# Reading a nanobody interface on a bacterial S1 domain

The target, a bacterial S1 motif domain-containing protein: MKIRRRADQKVDAVVIKYNKHGALASIEEGVAGLVHISEFASEEDLHAKLELGKVYPFVITFFEPKERRMTLKPAA

The starting binder, a nanobody (VHH): QVQLQESGGGLVQAGGSLRLSCAASGITVSYNRPAWYRQTPGKQRERIAIILGFDRTEYVDSVKGRFTISRDDAKNTMYLQMNSLIPEDTAVYYCNLLRFTPFSSREFWGRGTQVTVSS

The two are predicted to dock like this:
């Protein structure tokens, strides 16, 4: 049975790449969310706090099932 | 639908303290990026305090050490504690939430509350 994704859900995800809007973090194969750049003081801050290939805890703050898109906010 | 309402402003003597509150409805403070801004006549609105990811706080130099931004998730409210006030802190203070999705971002603003610091 597939796990349903929703806002307010806590997940662990691995940071897989950066783009102009922030960082993408993968929850599982084919499922990723955006950690928005506005959570950080700068791109430098983003790269320092969310390192590629590392796992961090997040909260899902927006989920669009039709397009399989979500936003994540760093937890704690 | 989304409403941000500031309270706690007013007239205070130099050296005094005030706590501003911003109650939110129709939007969840903890899912979004909280900030406080202030504006004096003829100047651009200035962001003075912000909560970033990992609950980190940052301040402009002019308020650092005197002001503290915080939030209370159970009350869906954010705060600005202002200590050691000086006349230069006189301004209209606004709370702000930045909401973002993978597609867009949008700012939400309170109406503002006047803070006046007398010498």
């Amino acid at each position: 049975m597939k796990i349903r994704r929703r806002a307010d859900q806590k997940v662990d995800a691995v940071v897989i790449k950066y783009n102009k809007h922030g960082a993408l973090a993968s929850i599982e194969e084919g499922v990723a969310g955006l950690v928005h750049i506005s959570e950080f003081a700068s791109e430098e801050d983003l790269h320092a706090k969310l390192e590629l290939g590392k796992v961090y805890p997040f909260v899902i703050t927006f989920f669009e099932p039709k397009e399989r898109r979500m936003t994540l906010k760093p937890a704690a | 639908q989304v409403q941000l309402q500031e309270s706690g402003g007013g007239l205070v003597q130099a050296g005094g303290s005030l706590r501003l509150s911003c109650a939110a409805s129709g939007i969840t403070v903890s899912y979004n990026r909280p900030a406080w801004y202030r504006q004096t006549p003829g100047k651009q609105r200035e962001r003075i305090a912000i909560i970033l990811g990992f609950d980190r706080t940052e301040y402009v130099d002019s308020v650092k050490g005197r002001f503290t931004i915080s939030r209370d998730d159970a009350k869906n409210t954010m705060y600005l504690q202002m200590n050691s006030l000086i006349p230069e802190d006189t301004a209209v203070y606004y709370c702000n939430l930045l909401r973002f999705t993978p597609f867009s971002s949008r700012e939400f603003w309170g109406r503002g509350t006047q803070v006046t610091v007398s010498s």

The site spans the target's strand residues D8, H36, T61, F62 and R69 to K73, a stretch from S38 to L50 that includes helical turns, and the tail from P74 to A76. All three binder CDR loops reach it. Numbering runs sequentially along each chain, not by an antibody scheme.

All structures and outcomes here are computed, and no affinity has been measured. Each mutant is built on, and compared with, the best design so far, called the incumbent. Mutations always refer to the binder.

## 1. R56F and L98M

In CDR2, R56 forms a salt bridge with target D45, hydrogen-bonds to the E39 backbone and lies against the like-charged K49. L98 in CDR3 only grazes target S38.

Binding with this pair is predicted to worsen greatly, and no reliable pose emerges. Phenylalanine can make neither of arginine's polar bonds, a plausible cause, though L98M may contribute.

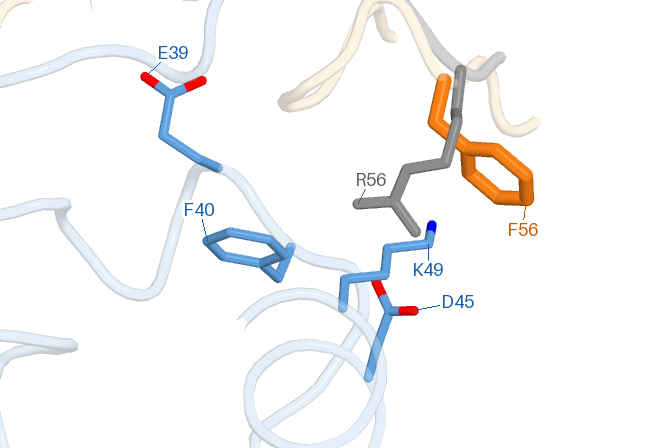
R56F beside target E39, F40, D45 and K49, with the old side chain gray, the new one orange and target residues blue. Throughout, dashed lines are the polar contacts of just the one model drawn; some don't hold up in repeat predictions, and the text doesn't count them.

## 2. L52V and P102Y

L52 in CDR2 rests on target E39, F40 and A41. P102 in CDR3 nestles against target F62, R69, M70 and T71.

Per the model, binding moves far downward, and the mutant cannot be placed with confidence. Valine shortens the reach of one contact, while tyrosine may be too bulky for the other.

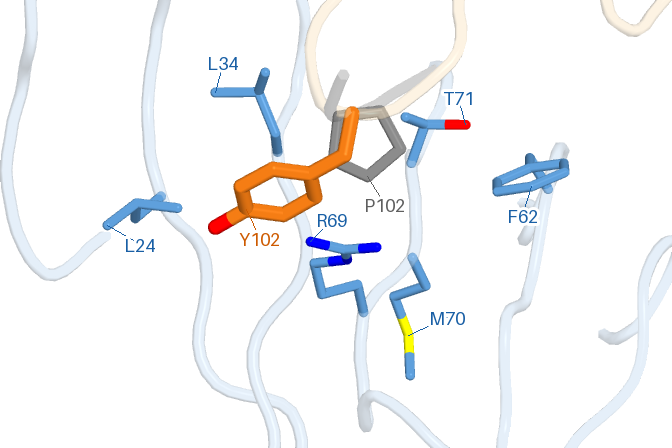
P102Y near target F62, R69, M70 and T71.

## 3. Y31T, G53P and F103H

Y31 in CDR1 lies on target D8 and T61, hydrogen-bonding to D8. G53 in CDR2 makes two backbone hydrogen bonds with target E39. F103 in CDR3 touches target F62, E64, E67 and R69.

What these mutations do, basically, is cut predicted binding sharply, leaving the pose uncertain. Proline lacks a backbone NH and could disrupt the pairing with E39, but two aromatic contacts change as well.

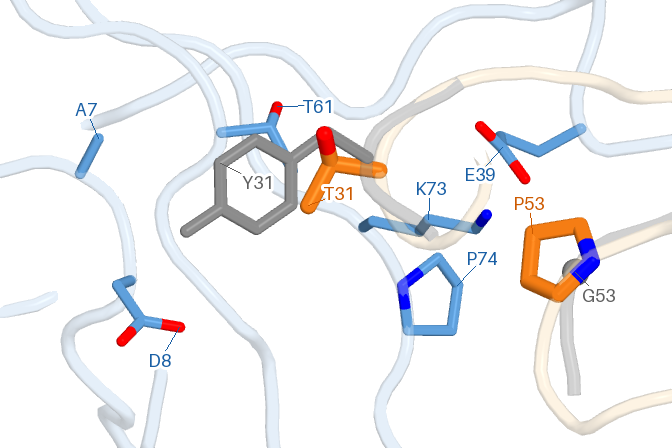
Y31T and G53P laid onto the earlier pose, near target D8, E39 and T61.

## 4. Y31L and G53A

Again the starting points are Y31, on target D8 and T61, and G53, bonded to target E39.

The expectation is that this pair strengthens binding, and both mutations carry forward. L31 keeps the packing without the hydrogen bond, which suggests that bond is dispensable. A53 retains one bond to E39 and packs on target E39, F40 and P74. Elsewhere, binder F100 gains a backbone bond to target T71, while binder R56 loses its bond to E39 and binder F103 leaves target F62. Neither mutation can claim the gain alone.

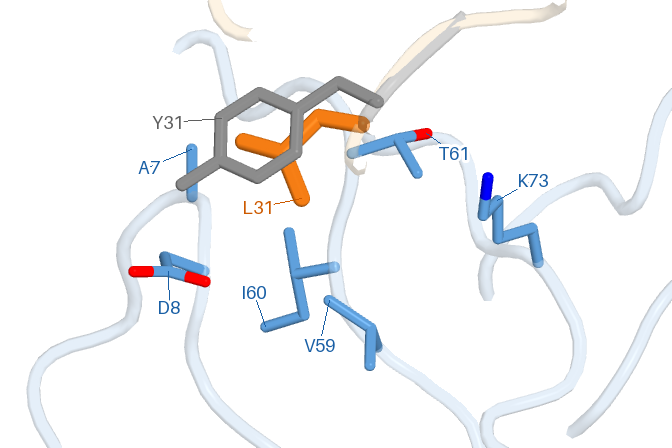
Y31L near target D8, V59, I60 and T61.

## 5. E58N, F103D and S104D

E58 in CDR2 brushes target A41. In CDR3, F103 now packs only on target R69, and S104 has no lasting contact.

Provided all three mutations are present, the binder's hold is predicted to tighten, so this mutant becomes the incumbent. D103 forms a salt bridge with R69, while N58 and D104 add no contacts. Charge pairing is the likeliest explanation, although F103D is not tested alone.

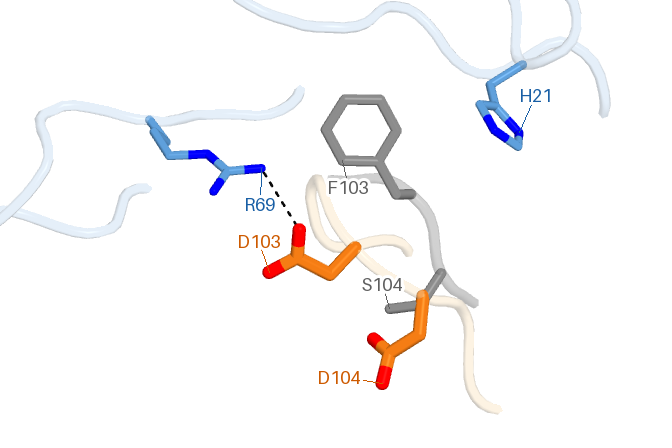
F103D and S104D with target H21 and R69.

## 6. S30A and F100V

S30 in CDR1 hydrogen-bonds through its backbone to target K73. F100 in CDR3 does likewise to target T71 and covers H36, S38 and E39.

Predicted binding of this mutant is better than that of the incumbent, which it replaces. Both backbone bonds survive, and V100 packs only on target H36. A smaller side chain may sit more easily on this polar patch, but the contacts alone do not explain the gain.

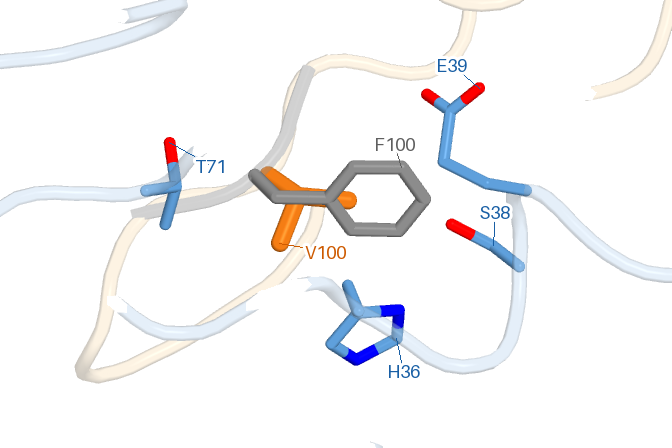
F100V near target H36, S38, E39 and T71.

## 7. P102V and D103P

P102 sits against target F62 and R69 to T71, and D103 pairs with target R69.

Binding with these mutations is predicted to worsen. V102 touches target L34 and T71 instead, and P103 hardly reaches R69. Losing both the salt bridge and most of the original packing probably accounts for the decline.

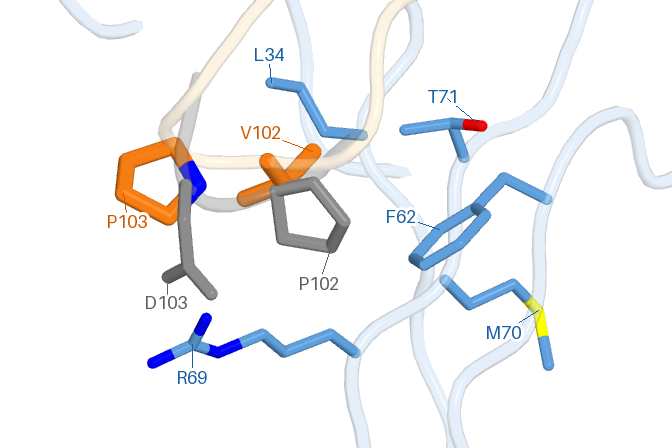
P102V and D103P near target L34, F62, R69 and T71.

## 8. L31V and A53P

L31 packs on target D8 and T61. A53 pairs its backbone with target E39 and touches F40 and P74.

Per the model, binding moves downward. The pose shifts: V31 has no stable contact, and P53 lands on target T61. Binder R33 and R47 find new polar partners at target S38 and E39, but binder A30 loses target K73, and binder L52 leaves target F40 and A41. Proline's missing NH may again be the trouble.

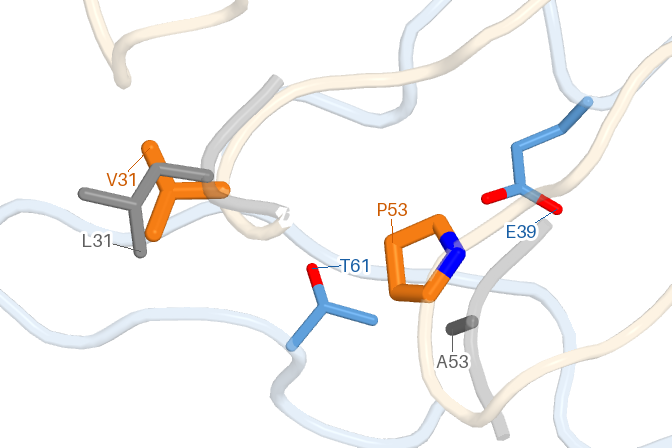
A53P and L31V near target E39 and T61, with the old binder laid onto the new pose.

## 9. N32S, P102V and D104S

Neither N32 in CDR1 nor D104 in CDR3 holds a steady contact in the incumbent. P102 has its four target partners, F62 and R69 to T71.

The net effect is to reduce predicted binding. S32 gains a backbone bond to target K73, and S104 stays free. V102 keeps only R69 and M70, so thinner packing may outweigh the new bond.

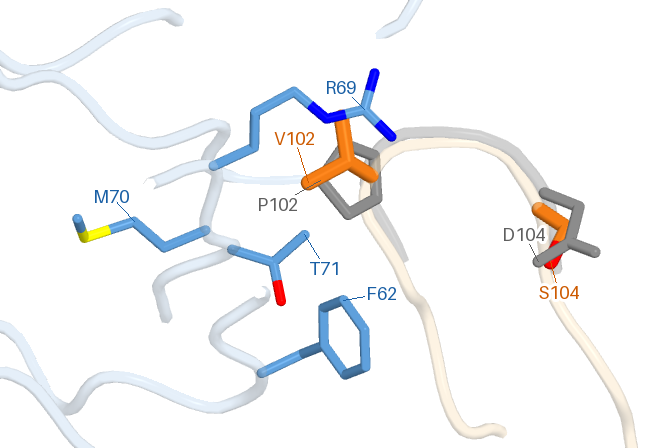
P102V and D104S near target F62, R69, M70 and T71.

## 10. N32S and P102V

This mutant changes the same unengaged N32 and closely packed P102 but keeps D104.

The forecast is that the pair weakens binding, so the previous decline does not require D104S. S32 again bonds to target K73, while V102 touches target F62, R69 and M70 but misses T71. Valine may lack the loop-shaping rigidity of proline, though N32S remains a possible cause.

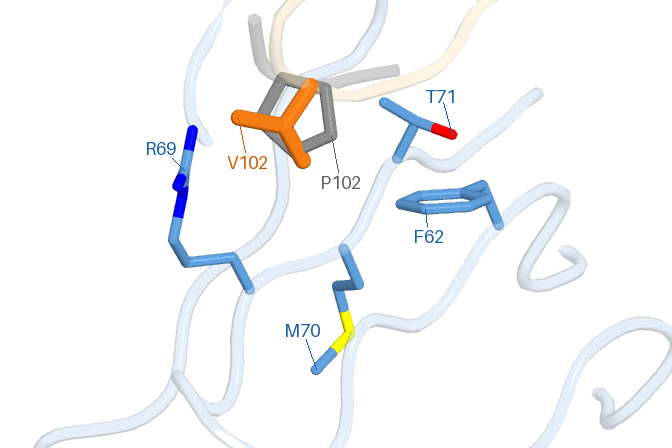
P102V against target F62, R69, M70 and T71.

## 11. R33Y, V100Y and T101Y

R33 in CDR1 skims target S38 and E39. V100 packs on target H36 and bonds to T71, and T101 rests on target F62.

With all three tyrosines present, the hold is predicted to loosen drastically, and no dependable pose is found. The large rings may crowd the interface, but the blame cannot be divided.

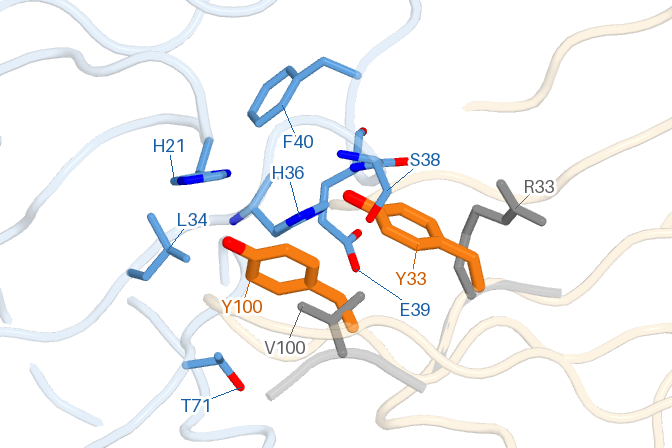
V100Y and R33Y laid onto the earlier pose, near target H36, S38, E39 and T71.

## 12. A53G and N58E

Both mutations restore starting residues. A53 has one backbone bond to target E39 and packs on E39, F40 and P74, while N58 just reaches target A41.

Predicted binding is better than that of the incumbent, and both reversions are kept. G53 recovers its second bond to E39, while E58 remains marginal. Binder F54 leaves target K49, packs on target L50 and Y56, and pairs its backbone with P74. Glycine plausibly lets CDR2 seat more closely. Notice that a mutation can enter with an improved mutant, as G53A did, without being the best choice.

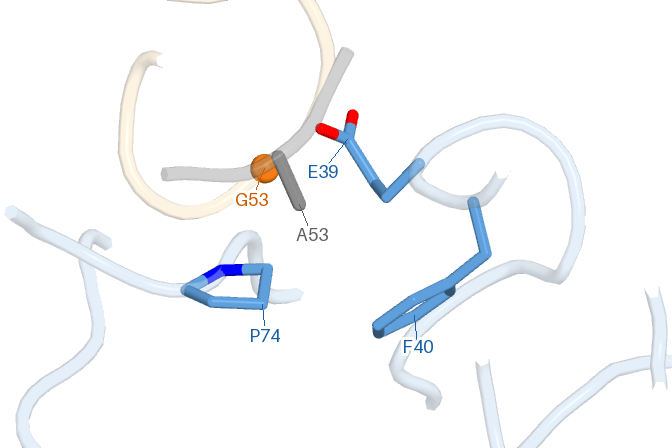
A53G near target E39, F40 and P74.

## 13. T101S and P102N

T101 and P102 both lean on target F62, and P102 also covers R69 to T71.

Binding with this pair is predicted to worsen greatly. S101 still touches F62, but N102 retains only R69 and M70. Binder N32 gains a backbone bond to target K73, while binder D103 comes close to the like-charged target E67. A more polar, more flexible loop probably fits this surface poorly.

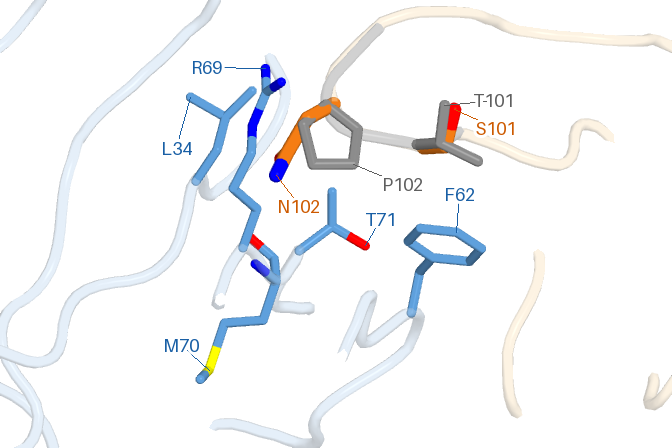
P102N and T101S near target F62, R69, M70 and T71.

## 14. N32G and D55K

N32 lightly touches target K73, and D55 in CDR2 packs on target A76.

Per the model, binding moves steeply downward. G32 gains a backbone bond to K73, but K55 only skims target A75. Binder F54 loses its bond to target P74 while picking up F40 and K49, and binder R99 bonds to the target T61 backbone. The charge reversal may unsettle CDR2, or glycine may loosen CDR1. Added contacts do not guarantee a better prediction.

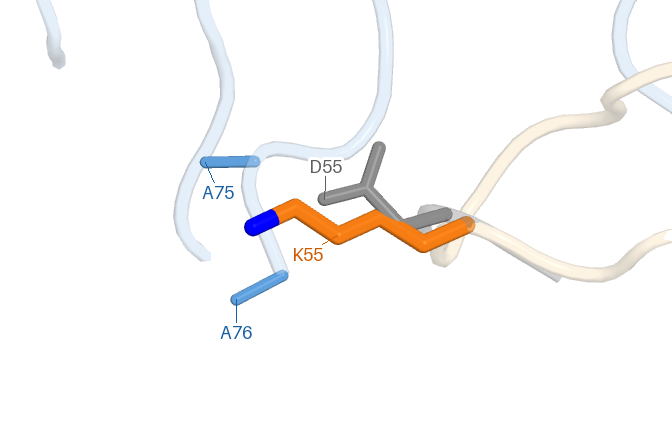
D55K beside target A75 and A76.

## 15. F54H and D103S

F54 packs on target L50, Y56 and P74, with a backbone bond to P74. D103 makes the salt bridge to target R69.

What this pair does is lower predicted binding. H54 keeps only the packing on P74, and S103 scarcely meets R69. Histidine is probably too polar for this hydrophobic patch, and serine supplies no charge, so either could be responsible.

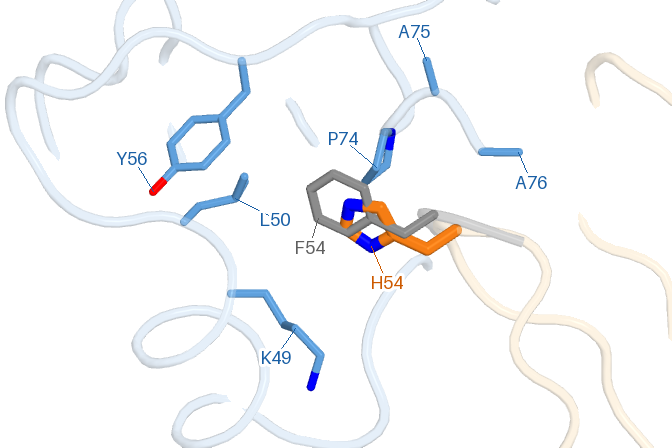
F54H near target L50, Y56 and P74.

## 16. V100I and P102L

V100 touches target H36 and bonds to T71, next to P102 on target F62 and R69 to T71.

These mutations are expected to weaken binding. L102 keeps all four partners, and I100 still touches H36, but the backbone bond to T71 disappears. Loop geometry thus seems to matter beyond hydrophobic contact.

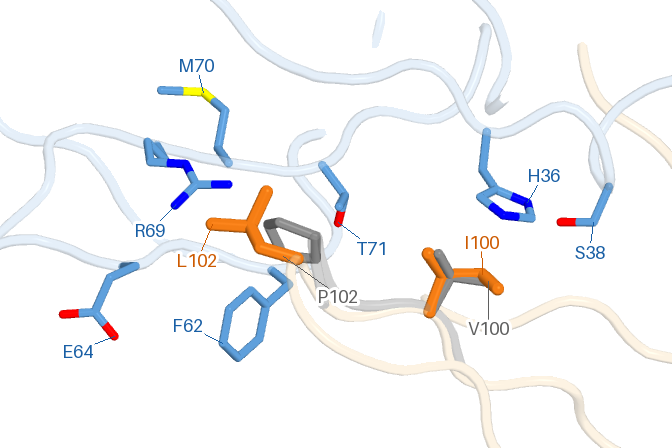
P102L and V100I near target H36, F62, R69, M70 and T71.

## 17. L52F and F54L

L52 lies on target E39 to A41, and F54 on target L50, Y56 and P74.

With the two side chains exchanged, the hold is predicted to loosen. F52 keeps the same partners. L54 still bonds to P74 and touches target A75, but gives up L50 and Y56. Binder L31, G53 and D55 each lose a contact too, including one bond to target E39. The exchange apparently displaces CDR2.

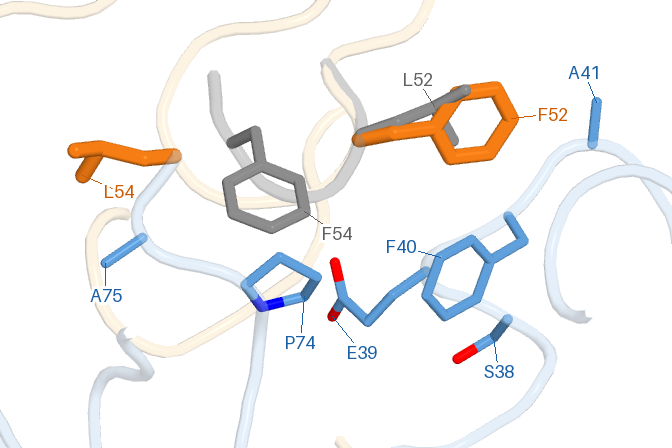
F54L and L52F near target E39, F40, P74 and A75, with the old binder laid onto the new pose.

## 18. F54M and R99P

F54 occupies the patch formed by target L50, Y56 and P74. R99 in CDR3 makes no persistent contact.

Predicted binding is far worse than that of the incumbent, with no trustworthy pose. Methionine may not replace the flat ring, and proline could distort CDR3 even from a position that does not touch the target.

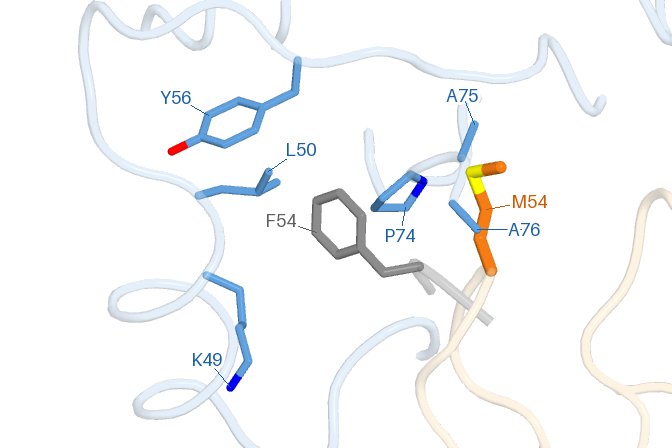
F54M laid onto the earlier pose, near target L50, Y56 and P74.

## What this target wants

The best design is mutant 12, with a confidently modelled interface and far better predicted binding than the start. It carries S30A, Y31L, F100V, F103D and S104D.

Its sequence: QVQLQESGGGLVQAGGSLRLSCAASGITVALNRPAWYRQTPGKQRERIAIILGFDRTEYVDSVKGRFTISRDDAKNTMYLQMNSLIPEDTAVYYCNLLRVTPDDSREFWGRGTQVTVSS

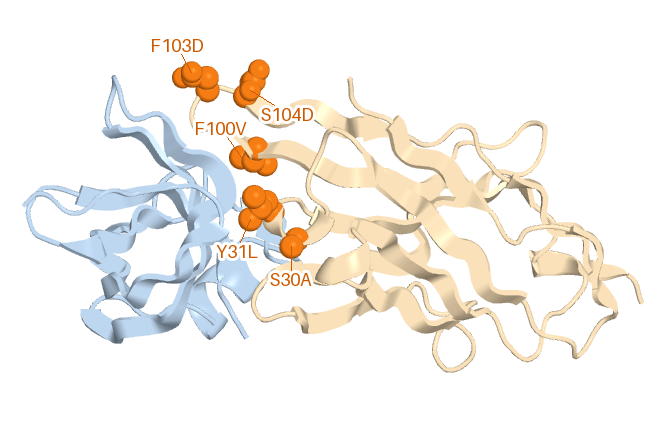
The final complex, with the target pale blue, the binder pale orange and side chains that differ from the start as orange spheres.

Every mutant combines mutations, so single-position preferences are inferences. In CDR1, the predictions favor leucine at 31 against target D8 and T61, with the backbone of 30 bonded to target K73. In CDR2, they favor leucine at 52 on target E39 to A41, glycine at 53 bonded to target E39, and phenylalanine at 54 on target L50, Y56 and P74. Binder D55 stays against target A76, and binder R56 pairs with target D45.

In CDR3, they favor a compact valine at 100 with its backbone bonded to target T71, threonine at 101 and proline at 102 against target F62, and aspartate at 103 opposite target R69.

The predictions disfavor replacing binder F54 or P102, introducing proline at 53, 99 or 103, crowding the interface with tyrosines, and removing or reversing the charges at 55, 56 and 103.